# Nanobody substitutions against a ricin B lectin domain-containing protein

Target, a ricin B lectin domain-containing protein from Agaricaceae: MAAPPSGKIFRIFCKAFQKATAYTTSDSCAPISFSNVPAGGSFGQWTWTTRSGGPSNVGMFTNGGNPGYATARDGKVVVCPQAQLGSNDQIVWELVDNHDGTFLVQIPQSKLIWGVDSNSNLVITDAQKGTGASQQFAFA

Starting nanobody, numbered sequentially along the chain: DVQLQESGGGLVQAGGSLRLSCAASGSILNLFYVGWWRQAPGKEREFVARIDSDKTTSLADSVKGRFTISIDSAENTLALQMNRLKPEDTAVYYCFAIESRVYWGQGTQVTVSS

Predicted complex (target, then binder):
Amino acid sequence: MAAPPSGKIFRIFCKAFQKATAYTTSDSCAPISFSNVPAGGSFGQWTWTTRSGGPSNVGMFTNGGNPGYATARDGKVVVCPQAQLGSNDQIVWELVDNHDGTFLVQIPQSKLIWGVDSNSNLVITDAQKGTGASQQFAFA
Amino acid sequence: DVQLQESGGGLVQAGGSLRLSCAASGSILNLFYVGWWRQAPGKEREFVARIDSDKTTSLADSVKGRFTISIDSAENTLALQMNRLKPEDTAVYYCFAIESRVYWGQGTQVTVSS
């Protein structure tokens, strides 16, 4: 019940939504958003990669339809292929267990976490300003 | 805060060999990935090879059988052995590492003459 198993395909849910899951598009450095449509495509499928010998709750997300990494950029979370990443781009995430089947997704050693904004886009938010349903995520 | 510095580039005749090195300021063994990309003039950056944290190596199809990637843990360096070089291998070769963030070196030029 900790982090999603490495190498398995899953969808990402936000507690603020009943059915919507995270997906992206084919564009380079494409934003991640939550929607029911298109729920069934590879753009809504994710995998989790950890470092061998490292903690299972620290890793990277990759997308099945848009080959690239979930990347923090300009206050948003986007999927960028490695060729488009520069030095200091943040692609490693820490999962913080909320003990209710959800997690915070955090930039390691910071107060910055995933959140969903009013337009259903995945963004970076400040955990000191709230860790409500729009900042709580599940993997299935 | 990983600093990467490439060396070993130069001019070589087709069919020849070169060995590139990448020195890292932090422990090379504590990384998610470490490897090489290259960029030829007028082209996008192209994957060459990497070593994952479990020591699994991956190479681009265009270099399989000719290039070998390895880590020298005693010297804290990454190496790329390039054999049977072709003019198409001419590029700036960049070392990269992924720790908590992405890191790139400044690049070393490899030129393969016909």

All structures and binding effects described here are computed, not measured.

## S100L

Binder S100, in CDR3, hydrogen-bonds through its backbone to target Q90. Once S100L is in the sequence, predicted affinity is higher, and this variant becomes the current lead. Leucine keeps the backbone bond and reaches target P108, whose nonpolar ring probably suits a hydrophobic partner.

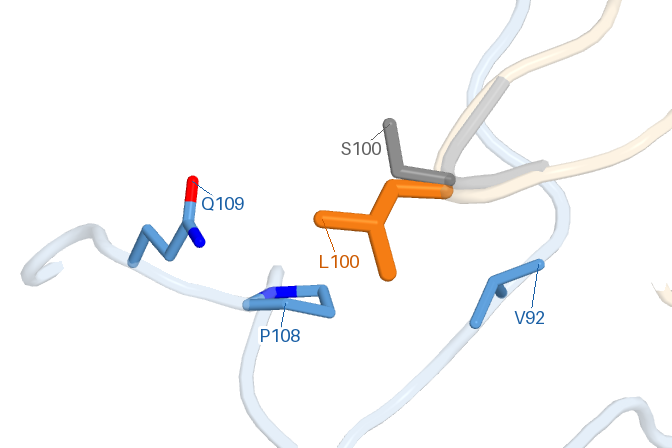
S100L near target V92, P108 and Q109, with the old side chain gray, the new one orange and target residues blue. Dashes in these pictures mark polar contacts in a single prediction; a bond that most other predictions lack is treated as absent in the text.

## S53F

Binder S53, in CDR2, rests against target R51 and S52 and hydrogen-bonds to the S52 backbone. What S53F does is sharply reduce predicted binding. The variant cannot be placed reliably on the target. Phenylalanine lacks serine's hydroxyl and may be too bulky beside this loop.

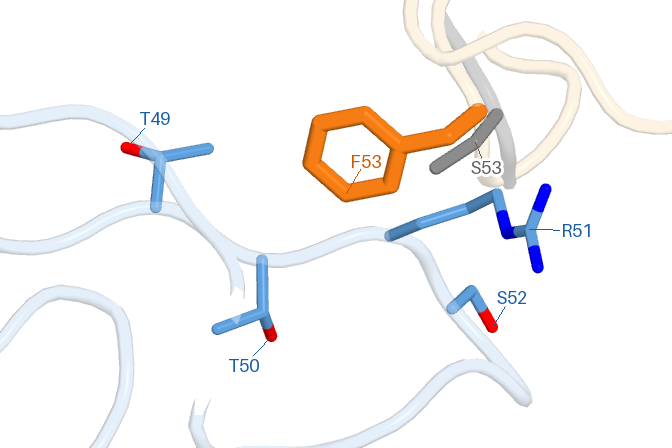
S53F beside target T49, T50, R51 and S52.

## I98F

Binder I98, in CDR3, lies against target I91. In this binder, I98F greatly reduces modelled binding. No dependable bound arrangement emerges. Both side chains are hydrophobic, so the ring's size or shape is the likelier problem.

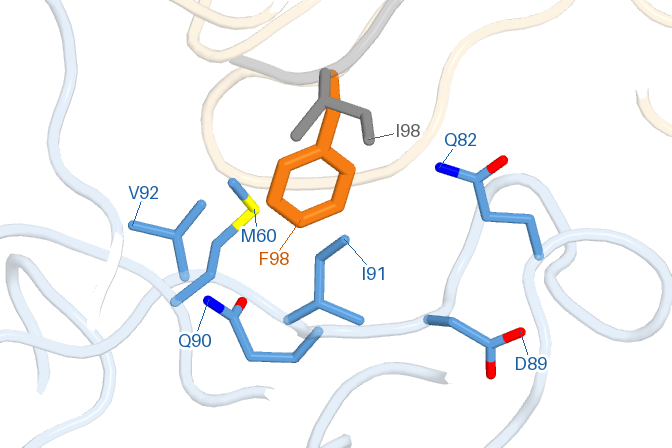
I98F with target M60, Q82 and I91.

## L100E

Binder L100 touches target P108 and makes a backbone hydrogen bond to target Q90. Introducing L100E lowers predicted affinity steeply. The binding mode becomes uncertain, perhaps because a carboxylate gives up water for little return beside proline.

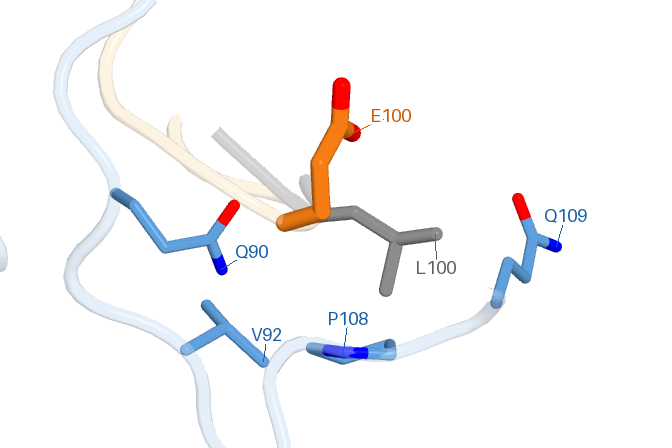
L100E overlaid on the earlier design's pose, near target Q90, V92 and P108.

## R50S

Binder R50, in CDR2, only grazes target Y69. Modelled with the target, the R50S variant is seemingly a much weaker binder. Its position on the target is unresolved, and the faint original contact does not explain so large a loss.

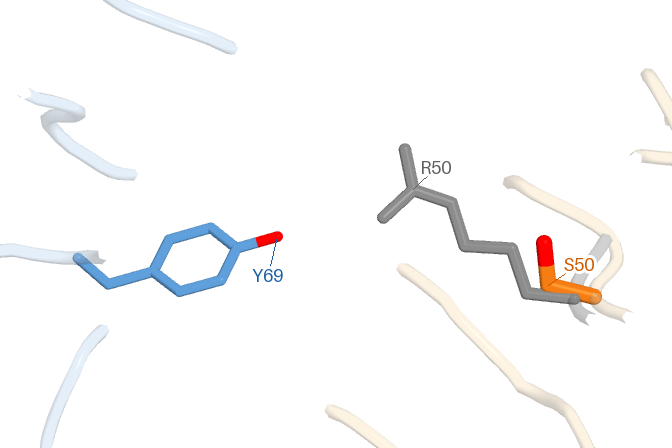
R50S next to target Y69.

## F32W

Binder F32, in CDR1, nestles among target T50, R51, V58, G59, M60 and V92. Once F32W is in place, expected affinity is far lower. The model finds no convincing complex, which suggests that this largely nonpolar patch cannot accommodate the bigger indole.

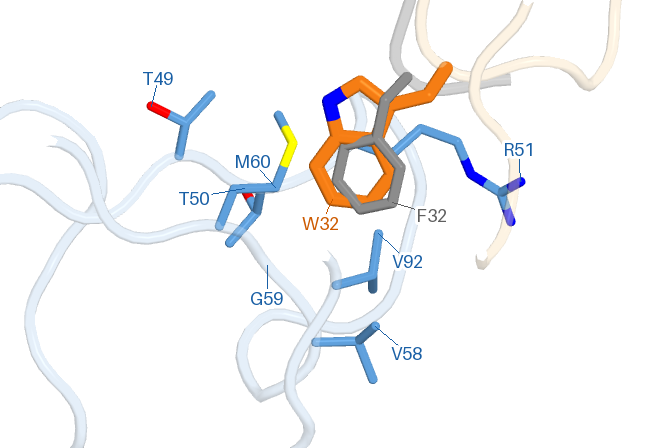
F32W among target T50, R51, V58, G59, M60 and V92.

## V102F

Binder V102, in CDR3, contacts target L85, D89 and I91, and its backbone hydrogen-bonds to those of target N88 and D89. The predicted effect of V102F is to boost binding, so it joins S100L in the current lead. The backbone bonds persist, and the ring meets target Q82, L85 and I91, giving up the packing against D89. It probably covers the two aliphatic side chains more fully than valine does.

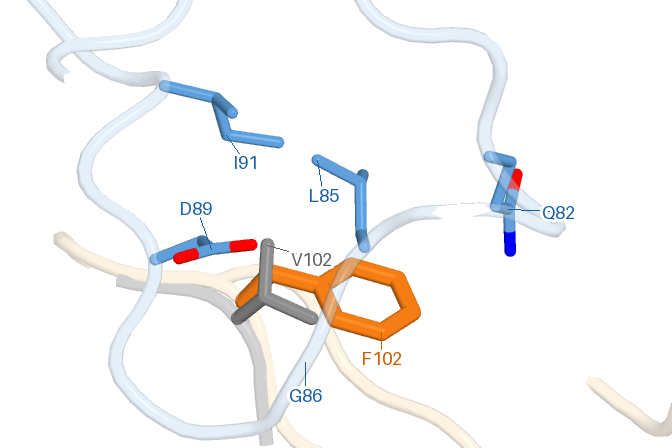
V102F with target Q82, L85, D89 and I91.

## S53Y

Binder S53 sits against target R51 and S52, hydrogen-bonded to the latter's backbone. In the current lead, S53Y severely reduces computed binding. The new contacts cannot be trusted. Tyrosine has a hydroxyl yet fails as phenylalanine does, which points to bulk as a shared cause.

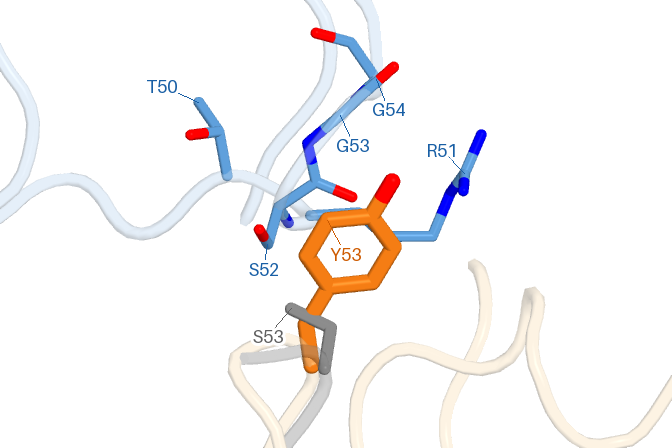
S53Y superimposed on the earlier design's pose, beside target R51, S52 and G53.

## N30Q

Binder N30, in CDR1, has only marginal contact with target R51. Introducing N30Q lowers predicted affinity by a wide margin. Glutamine brushes R51 just as lightly, so the contacts leave the loss unexplained.

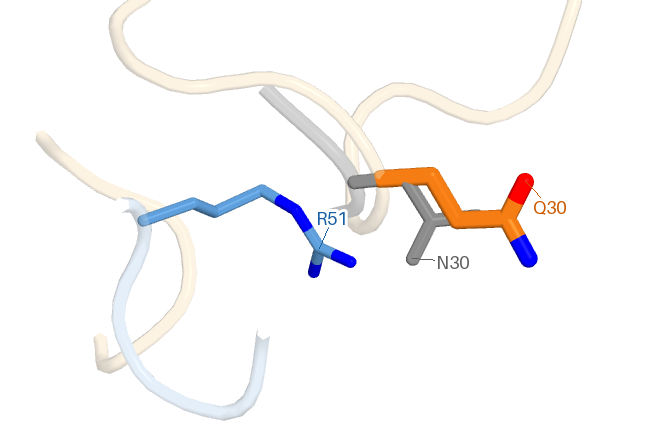
N30Q next to target R51.

## N30T

This trial puts threonine in place of binder N30, at the fringe of target R51. The modelled N30T variant appears to bind far more weakly. It has no well-defined placement. With both a longer amide and a branched side chain failing, asparagine may be supporting the shape of CDR1.

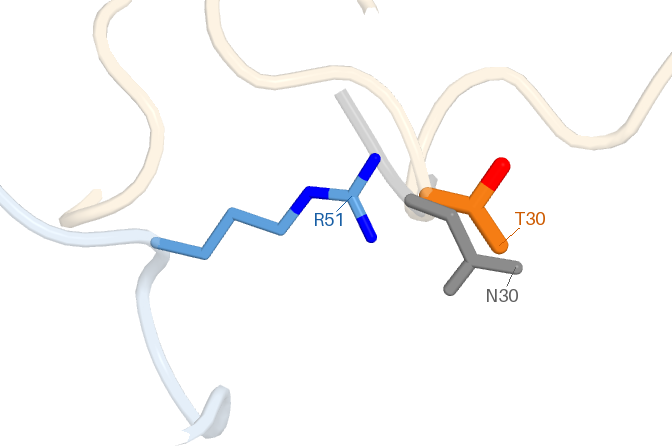
N30T beside target R51.

## F32P

The ring of binder F32 spans the target strand from V58 to M60, along with T50, R51 and V92. With F32P in the sequence, predicted affinity is much lower. The complex is poorly defined. Proline removes the aromatic surface and may also distort the loop.

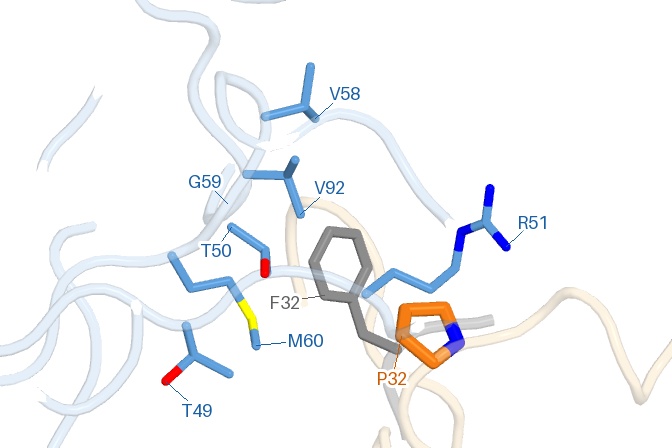
F32P laid onto the earlier design's pose, facing target R51, V58, M60 and V92.

## L100Q

The side chain of binder L100 leans on target P108. What L100Q does is cut modelled binding heavily. No reliable geometry results. Glutamine is neutral, so charge alone is unlikely to explain the earlier glutamate result; lost hydrophobic contact fits both.

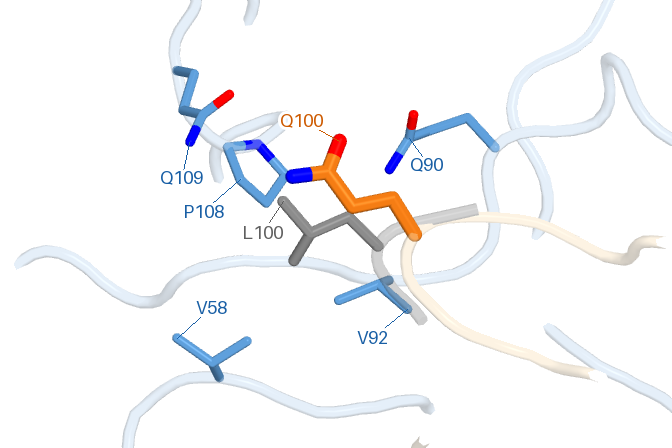
L100Q near target Q90, V92, P108 and Q109.

## F32I

Binder F32 covers the patch around target V58, M60 and V92. In this binder, F32I is predicted to reduce binding drastically. The model settles on no clear complex. Hydrophobicity alone seems insufficient, and together with tryptophan and proline this suggests a need for phenylalanine's particular size and flatness.

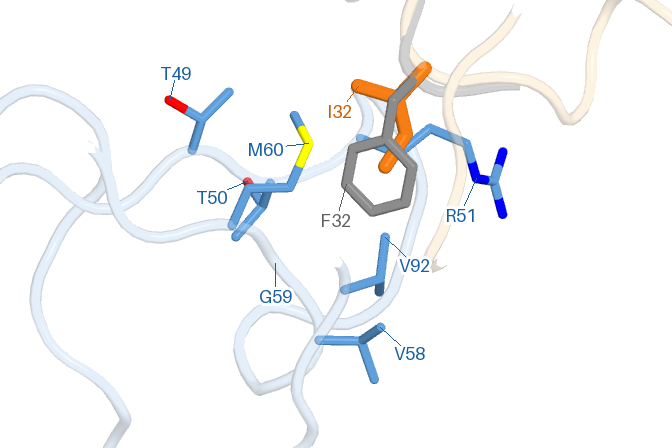
F32I overlaid on the earlier design's pose, among target T50, V58, M60 and V92.

## F96G

Binder F96, in CDR3, presses against target Q82. Introducing F96G greatly lowers computed affinity. Glycine holds no lasting contact with the target, while binder Y33 loses target M60 and binder W37 loses target A83. The ring therefore probably braces neighbouring parts of the interface.

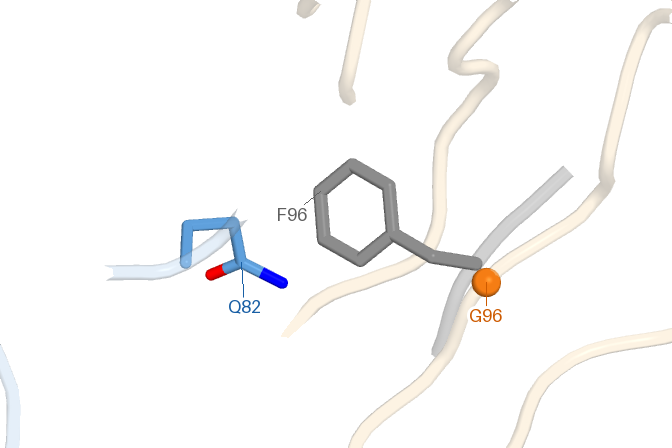
F96G beside target Q82.

## L100N

Binder L100 meets target P108 with its side chain and target Q90 with its backbone. Modelled in complex, the L100N variant looks a far weaker binder. Its docking is uncertain. Since the original serine is tolerated, larger polar groups may be costly because they lose water here without finding a partner.

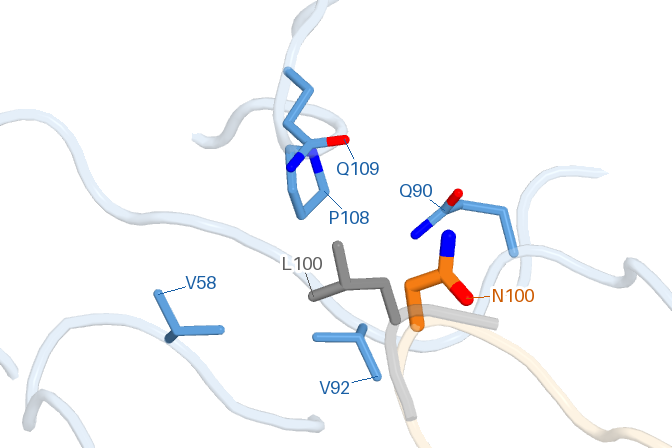
L100N superimposed on the earlier design's pose, near target Q90, V92 and P108.

## Y33E

Binder Y33, in CDR1, lies against target M60. Once Y33E is in the sequence, predicted affinity is higher, and the current lead takes it on alongside S100L and V102F. Glutamate trades the M60 contact for a hydrogen bond to target Q82. Binder framework residue W37 also gains a hydrogen bond to Q82, and binder R101 now touches target D89. A carboxylate is a good acceptor for glutamine's amide, and the added polar contacts plausibly outweigh the lost packing.

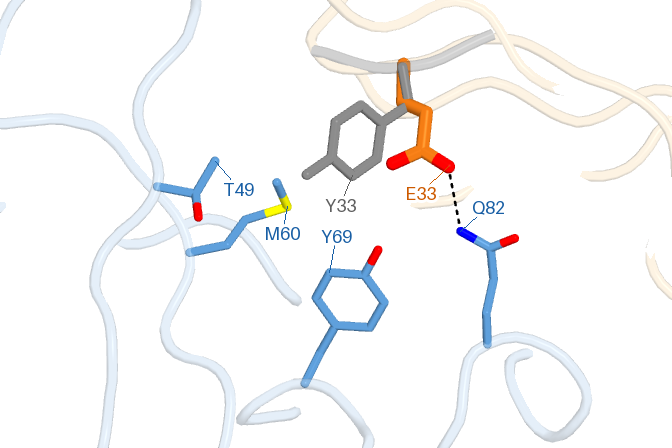
Y33E with target T49, M60, Y69 and Q82.

## Y103H

Binder Y103, in CDR3, skims target S87 and N88. Y103H basically leaves predicted binding as it was, and the current lead keeps tyrosine. Histidine sits more firmly against N88, but that contact apparently adds little.

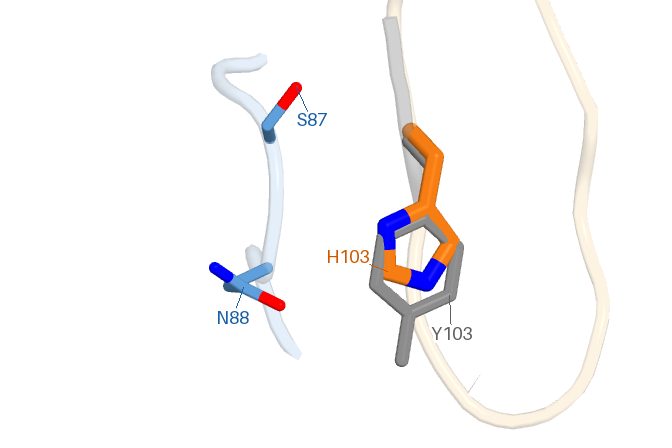
Y103H beside target S87 and N88.

## S53D

Binder S53 contacts target R51 and S52, with a hydrogen bond to the S52 backbone. In this binder, S53D reduces predicted binding, though less than the aromatic substitutions do, and serine stays. Aspartate keeps the same contacts, so they do not explain the decline. The cost of partly burying a charge may exceed any attraction to R51.

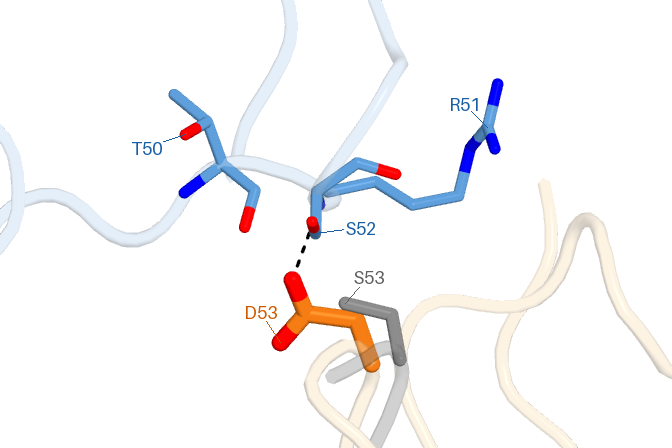
S53D next to target T50, R51 and S52.

## S100L+V102F+Y33E

The best design overall carries S100L+V102F+Y33E. It is predicted to bind far better than the starting nanobody, and its interface is modelled with confidence.

Final sequence: DVQLQESGGGLVQAGGSLRLSCAASGSILNLFEVGWWRQAPGKEREFVARIDSDKTTSLADSVKGRFTISIDSAENTLALQMNRLKPEDTAVYYCFAIELRFYWGQGTQVTVSS

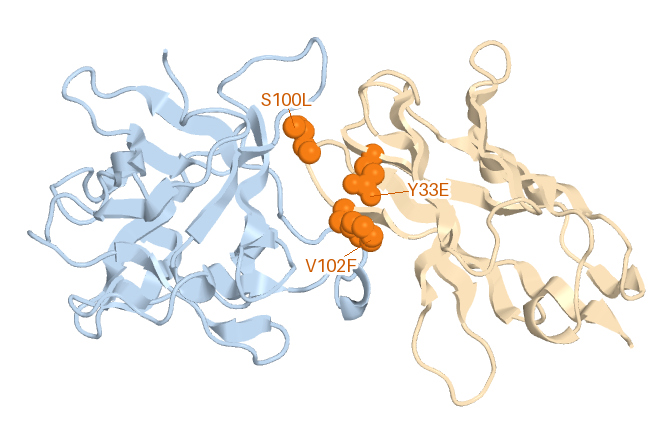
The whole complex, with the target pale blue, the binder pale orange and the side chains of S100L+V102F+Y33E as orange spheres.

## What the target wants from a binder

The predictions favor a binder whose residues 100 to 104 follow the target loop from L85 to I91, held largely by hydrogen bonds involving backbone atoms. Binder R101 and W104 help secure this stretch, and hydrophobic side chains improve it: leucine at 100 against target P108, and phenylalanine at 102 against target L85 and I91. Nearby, isoleucine at binder position 98 suits target M60 and I91.

Target Q82 is best served by both packing and hydrogen bonds, with binder F96, F102 and W37 around it and binder E33 and W37 bonded to it. Binder position 32 favors phenylalanine over the target patch of V58, M60 and V92, while position 53 favors a small, neutral serine beside target R51 and S52.

The predictions argue against aromatic bulk at binder positions 53 and 98, aspartate at 53, acidic or amide side chains at 100, and replacing F32 or stripping the ring from F96. They also favor keeping binder N30 and R50, where light contact with the target does not mean the residue is free to change.